Scientist: The target is a DUF3310 domain-containing protein from an unclassified Mesorhizobium.

Target sequence: MTSKQESKWTAFAAKVAAHIRDYVIPQYGDEGEEPAQEYDARDCVEQSKRYLARFGKSQRPGEEHRDLLKAAHWIQKAFDRLPEKRNG

Starting minibinder: LKEFEGVDYGNMSKKELKAQHLKLAKAIDELPNEPTAEIILAKLEFAEEQLKAIKEKAEERGMSVYPIQEELDIVADAKESVEKRIEEEKAAN

Folding the sequences together gives this model.
Amino acid sequence: MTSKQESKWTAFAAKVAAHIRDYVIPQYGDEGEEPAQEYDARDCVEQSKRYLARFGKSQRPGEEHRDLLKAAHWIQKAFDRLPEKRNG
Amino acid sequence: LKEFEGVDYGNMSKKELKAQHLKLAKAIDELPNEPTAEIILAKLEFAEEQLKAIKEKAEERGMSVYPIQEELDIVADAKESVEKRIEEEKAAN
Repeated sequence: MTSKQESKWTAFAAKVAAHIRDYVIPQYGDEGEEPAQEYDARDCVEQSKRYLARFGKSQRPGEEHRDLLKAAHWIQKAFDRLPEKRNG
Repeated sequence: LKEFEGVDYGNMSKKELKAQHLKLAKAIDELPNEPTAEIILAKLEFAEEQLKAIKEKAEERGMSVYPIQEELDIVADAKESVEKRIEEEKAAN
């Protein structure tokens, strides 16, 4: 039995996946075997912050939903690009 | 935006082009604080020119241009909004 919080996350994750499949890839292309490696985890965090800062300021109707989806996608990229282990 | 005037992207590496993109993106985020819509639009047009130049060199280097293209799309949306605001203000007079 899945908790309500997990179910809400699963539904949101499906919307992010659909955004990538239906909007991002057709418009910008897919990442190859090696994603944009010049942009590290911190760079991806900065990109997500830009979509969050844009939220609520758009003059286009309906863009708030898309800004959240774009921010989530950049957060996922940041997560994947973090080093597995922080070594000093 | 003045720190981007006269910048020559042609000798920049992939890392330098990425850094220029992210610096410009931050400067673009600050534009809504400008006092008039016409100033915002002029600065958005300049930033768009810089982003296009950065993108062109990034493509020449084989760098992924996806983040730069997303930035260009952000600027295009911002320009459209500011242009509508200017036109509405003119129509109100």

All structures and outcomes here are computed predictions about the interface, not measurements.

What does changing the binder's lysine 18 to glutamine do?

Colleague: Predicted affinity falls sharply. In helix 1, Lys18 lies against the target's Tyr39, hydrogen-bonds to its Glu38 backbone and forms a salt bridge with its Asp43. With glutamine, the binder has no reliable placement, suggesting that this acidic patch favors lysine's long, positive side chain.

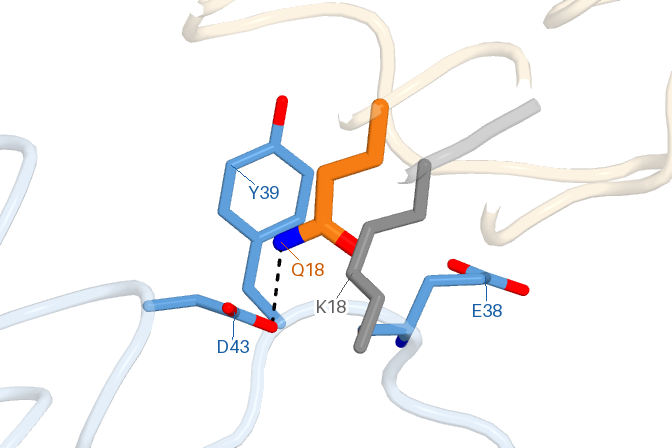
Lysine 18 to glutamine near target Glu38, Tyr39 and Asp43, with the old side chain gray, the new one orange and target residues blue. Here and below, any dashes link polar atoms that lie close in one sampled model; the discussion ignores those that don't recur across predictions.

Scientist: What about lysine 18 to methionine, serine 64 to isoleucine, proline 67 to arginine and aspartate 73 to isoleucine?

Colleague: That variant is far less likely to bind, by the model, and its position is uncertain. Besides Lys18, it replaces a proline resting against target Tyr39 and Trp74 and an aspartate hydrogen-bonded to target Tyr28. No single change can be blamed.

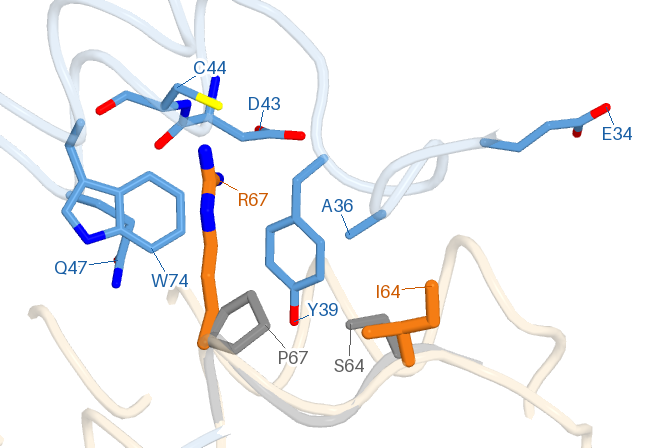
Proline 67 to arginine and serine 64 to isoleucine, overlaid on the parent's pose near target Ala36, Tyr39 and Trp74.

Scientist: And glutamine 69 to lysine with serine 81 to alanine, both in helix 3?

Colleague: The modelled interaction gets stronger. Lys69 leans on target Tyr28 as glutamine did, while Ala81 gives up serine's contact with target Gln59, and the binder's Glu70 packs less against target Tyr51. These contacts don't explain the gain. Both changes enter the parent sequence.

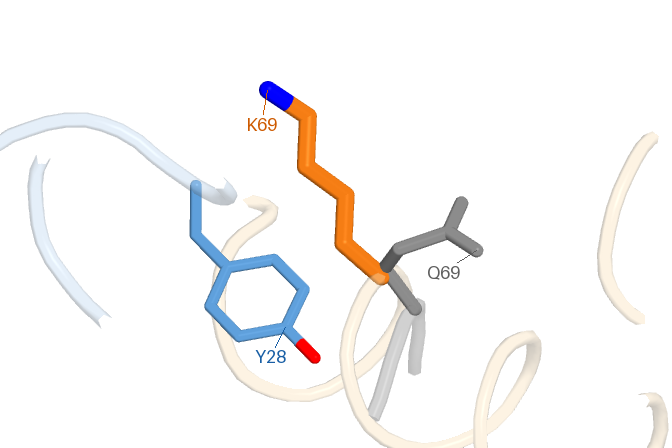
Glutamine 69 to lysine beside target Tyr28.

Scientist: How does histidine 21 to phenylalanine fare?

Colleague: Predicted affinity rises, and the parent sequence takes up Phe21. Histidine both touches and hydrogen-bonds to target Tyr39, whereas phenylalanine only touches it. A nonpolar ring may suit that aromatic neighbor better, although contacts also come and go elsewhere.

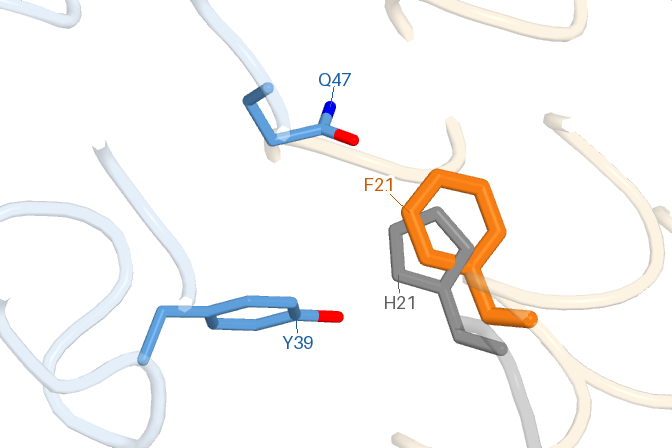
Histidine 21 to phenylalanine near target Tyr39 and Gln47.

Scientist: Suppose we combine lysine 18 to isoleucine, glutamate 70 to phenylalanine, glutamate 71 to tryptophan and glutamate 80 to tryptophan?

Colleague: It is expected to be a much weaker binder, with no dependable docking. The parent's Glu70 hydrogen-bonds to target Tyr51 and Trp74 and pairs with target Lys70, while its Glu71 pairs with target Arg50. Aromatic rings cannot reproduce those salt bridges, but losing Lys18 could alone account for the result.

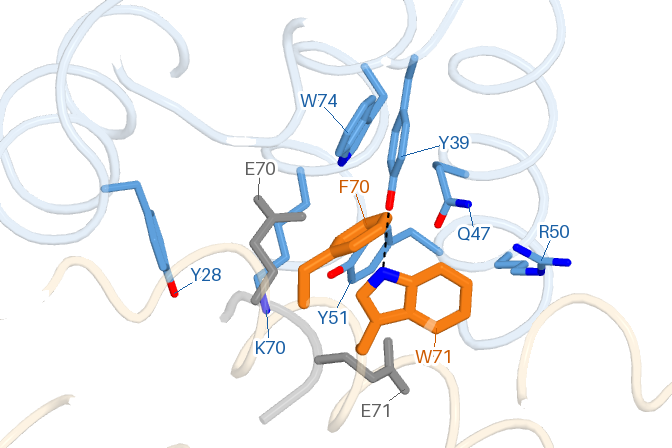
Glutamate 70 to phenylalanine and glutamate 71 to tryptophan near target Arg50, Tyr51, Lys70 and Trp74.

Scientist: What about proline 67 to phenylalanine with isoleucine 74 to leucine?

Colleague: The pair is computed to be strongly unfavorable. In helix 3, Pro67 nestles against target Ala36, Tyr39 and Trp74, and Ile74 against target Tyr51 and Arg54. The larger ring may not fit in these surroundings, but the model finds no convincing arrangement to inspect.

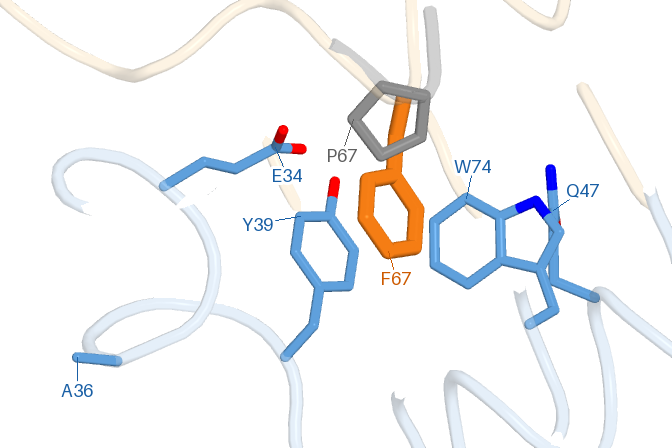
Proline 67 to phenylalanine near target Ala36, Tyr39 and Trp74.

Scientist: And lysine 18 to phenylalanine, methionine 63 to tyrosine, glutamate 71 to asparagine and aspartate 73 to tyrosine?

Colleague: The modelled interaction gets much weaker, and the geometry is unresolved. The variant removes the charges facing target Asp43 and Arg50, along with the aspartate that hydrogen-bonds to target Gln27 and Tyr28. Their separate costs are unknown.

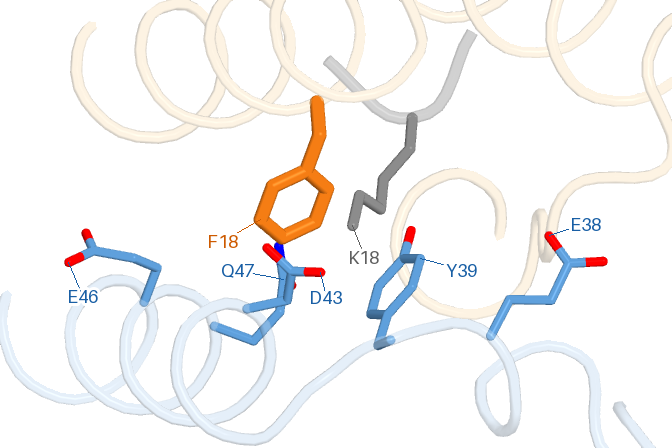
Lysine 18 to phenylalanine near target Glu38, Tyr39 and Asp43.

Scientist: What happens with lysine 26 to asparagine and serine 64 to leucine?

Colleague: Predicted affinity drops steeply. Binder position 26 only grazes target Arg50 either way. In the loop, Leu64 reaches target Tyr39 but lacks serine's hydrogen bond to target Glu31, and the binder's Leu22 and Met63 lose touch with Tyr39. Perhaps leucine disturbs its neighbors in this arrangement.

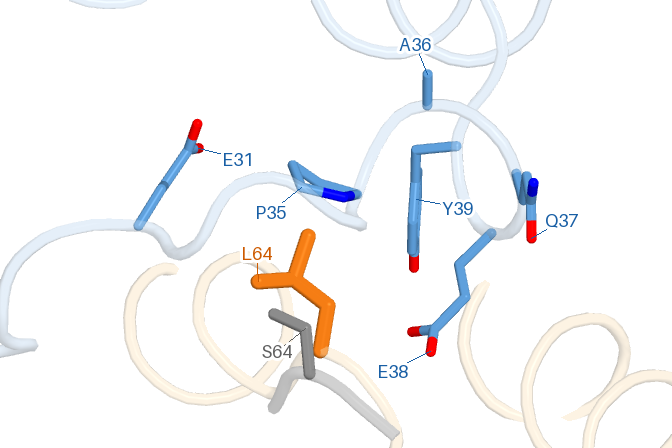
Serine 64 to leucine near target Glu31, Ala36, Glu38 and Tyr39.

Scientist: How about alanine 25 to phenylalanine with tyrosine 66 to phenylalanine?

Colleague: By the model, binding becomes far less likely. Phe66 keeps much of tyrosine's packing but, lacking the hydroxyl, loses its hydrogen bonds to target His73 and Lys77. Phe25 reaches target Tyr51, while the binder's Phe21 and Leu22 come away from target Tyr39. The added bulk may displace helix 1, though either change could be responsible.

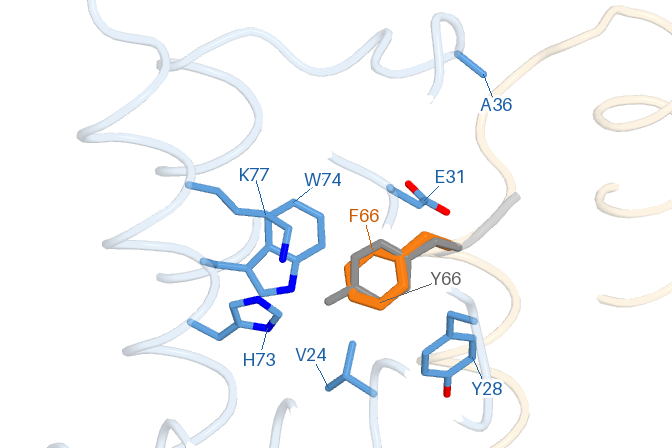
Tyrosine 66 to phenylalanine among target Tyr28, His73, Trp74 and Lys77.

Scientist: Take lysine 18 to methionine, alanine 25 to glutamine, methionine 63 to histidine and valine 65 to histidine.

Colleague: Together they are computed to be highly unfavorable, leaving no trustworthy complex. Methionine approximates lysine's length without the charge that faces target Asp43. The parent's Ala25 also meets target Arg50, and its Met63 meets target Glu38 and Tyr39, so several losses are possible.

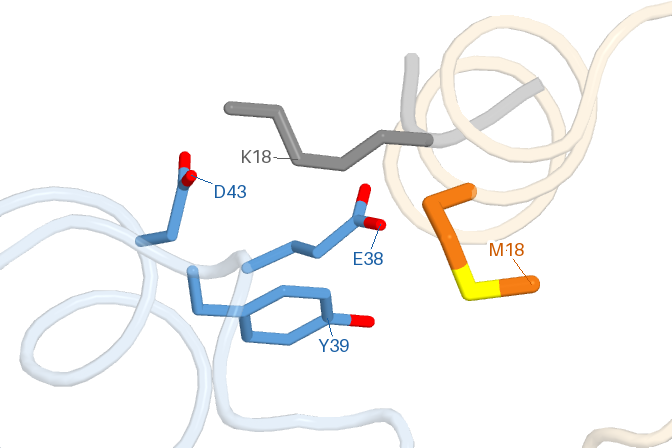
Lysine 18 to methionine near target Glu38, Tyr39 and Asp43.

Scientist: And proline 67 to phenylalanine with lysine 69 to aspartate?

Colleague: Predicted affinity falls a long way, and the binder's placement is doubtful. Aspartate is short and negative, so it may cover target Tyr28 less well than lysine does. Phe67 may also be hard to accommodate here, and the two effects can't be separated.

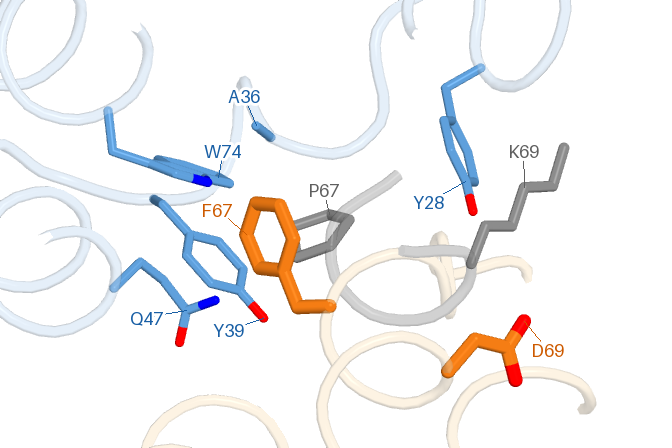
Proline 67 to phenylalanine and lysine 69 to aspartate near target Tyr28, Tyr39 and Trp74.

Scientist: What of lysine 18 to arginine, phenylalanine 21 to leucine, leucine 22 to glutamine and glycine 62 to leucine?

Colleague: This is expected to be a far weaker binder, without a settled pose. The parent's Lys18, Phe21 and Leu22 all touch target Tyr39, so that cluster is altered at once. Keeping a positive charge at 18 isn't enough here, though arginine is never tested alone.

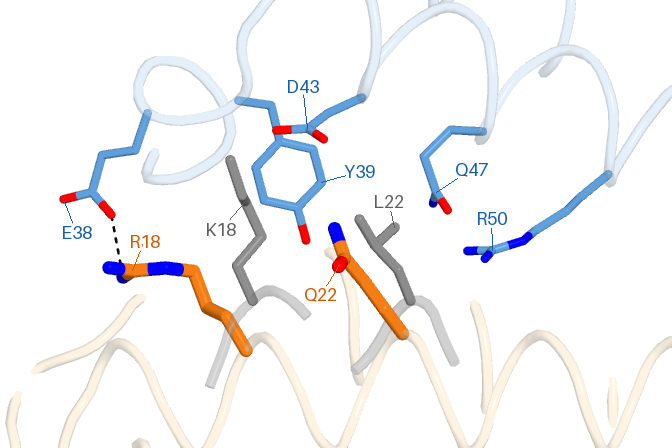
Lysine 18 to arginine and leucine 22 to glutamine near target Glu38, Tyr39 and Asp43.

Scientist: How do aspartate 29 to glutamate and glutamate 80 to tyrosine fare?

Colleague: The modelled interaction weakens greatly. The binder's Asp29 forms a salt bridge with target Arg50, but the longer glutamate meets target Ala53 instead, so reach may matter as well as charge. Tyr80 loses glutamate's faint contact with target Arg60, and packing around target Tyr39 thins.

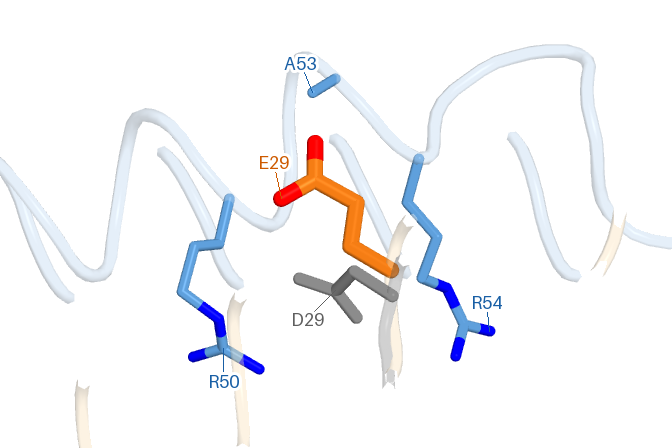
Aspartate 29 to glutamate near target Arg50, Ala53 and Arg54.

Scientist: And lysine 14 to arginine, aspartate 29 to glutamine, methionine 63 to asparagine and tyrosine 66 to valine?

Colleague: The variant is much less likely to bind, by the model. Arg14 gains a salt bridge with target Glu38, but Gln29 loses the one with target Arg50, and Asn63 leaves target Tyr39. Val66 no longer reaches target Val24, Trp74 or Lys77, probably being too small to replace the ring.

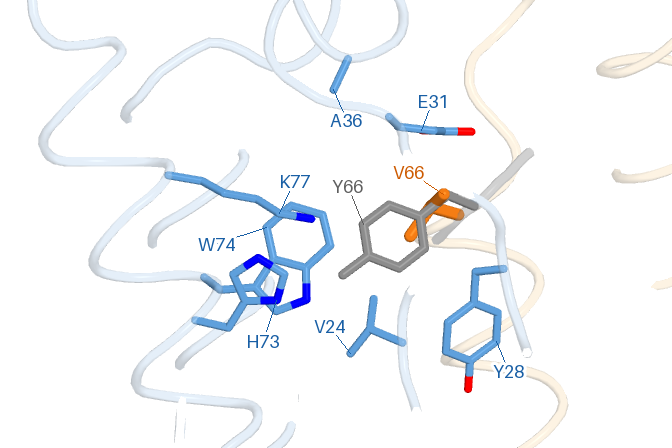
Tyrosine 66 to valine among target Val24, Tyr28, Glu31, Trp74 and Lys77.

Scientist: What about serine 64 to leucine, proline 67 to phenylalanine, glutamate 71 to valine and isoleucine 74 to leucine?

Colleague: Predicted affinity rises sharply, and all four join the parent sequence. The binder shifts, with Phe67 against target Tyr39, Asp43, Gln47 and Trp74. Leu74 adds target Arg50 to isoleucine's contacts, and Leu64 rests on target Glu31. The salt bridges from binder position 71 to Arg50 and from Lys18 to Asp43 disappear.

Scientist: Why does that differ from Phe67 and Leu74 alone?

Colleague: Leu64, Val71 or both evidently alter the setting, perhaps permitting a shift that lets the ring fit. Leu64 also appeared in a variant predicted to be much weaker, so the credit belongs to the combination.

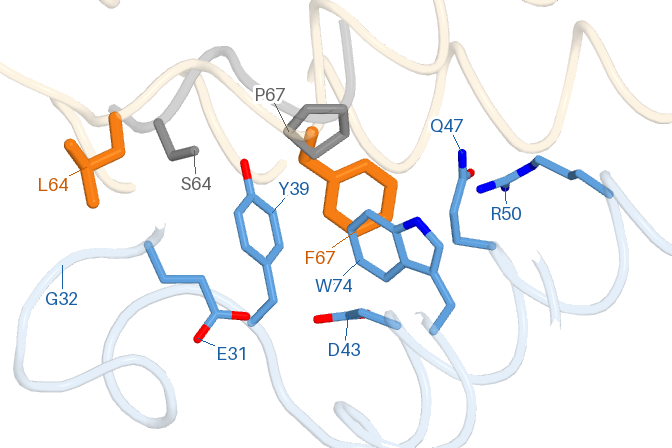
Proline 67 to phenylalanine and serine 64 to leucine near target Glu31, Tyr39, Gln47 and Trp74.

Scientist: And leucine 22 to proline, phenylalanine 67 to histidine, lysine 69 to arginine and leucine 74 to methionine?

Colleague: The modelled interaction gets far weaker, with no credible placement. Proline may distort helix 1 where Leu22 meets target Tyr39 and Asp43, and histidine is more polar than the ring lying against target Trp74. The contacts with target Tyr28 and Tyr51 could suffer too, so the cause stays open.

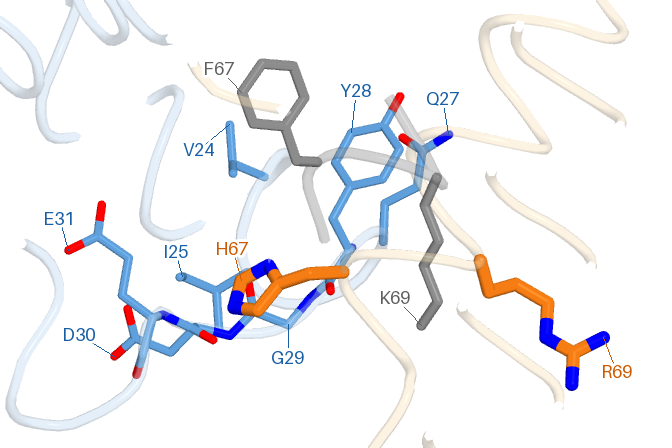
Phenylalanine 67 to histidine and lysine 69 to arginine, overlaid on the parent's pose near target Val24, Tyr28 and Glu31.

Scientist: Which design comes out best overall?

Colleague: The one carrying Phe21, Leu64, Phe67, Lys69, Val71, Leu74 and Ala81. It is expected to be a much stronger binder than the starting design, and its interface is predicted with confidence.

Its sequence: LKEFEGVDYGNMSKKELKAQFLKLAKAIDELPNEPTAEIILAKLEFAEEQLKAIKEKAEERGMLVYFIKEVLDLVADAKEAVEKRIEEEKAAN

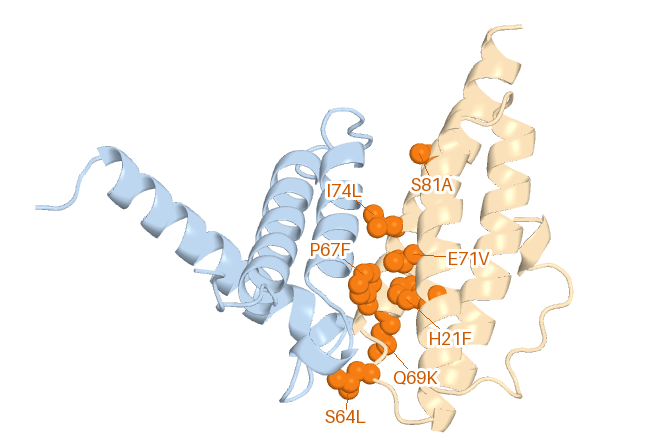
The whole final complex, with the target pale blue, the binder pale orange and side chains that differ from the start as orange spheres.

Scientist: So what does this target want from a binder?

Colleague: The predictions favor covering its aromatic residues: binder Phe21, Leu22 and Phe67 around Tyr39, Tyr66 against Tyr28 and Trp74, Lys69 along Tyr28, and Leu74 against Tyr51. Phe67 is favored only in company with Leu64, Val71 and Leu74.

They also favor well-placed polar groups. Binder Lys18 hydrogen-bonds to the target's Glu38 backbone, Glu70 to its Tyr51 and Trp74, and Asp73 to its Gln27 and Tyr28. Binder Asp29, Asp77 and Glu80 pair with target Arg50, Arg54 and Arg60, respectively.

They argue most directly against replacing Lys18. Replacing Asp29 or Tyr66, or loosening the packing around target Tyr39, also looks costly, though that evidence comes only from combined changes.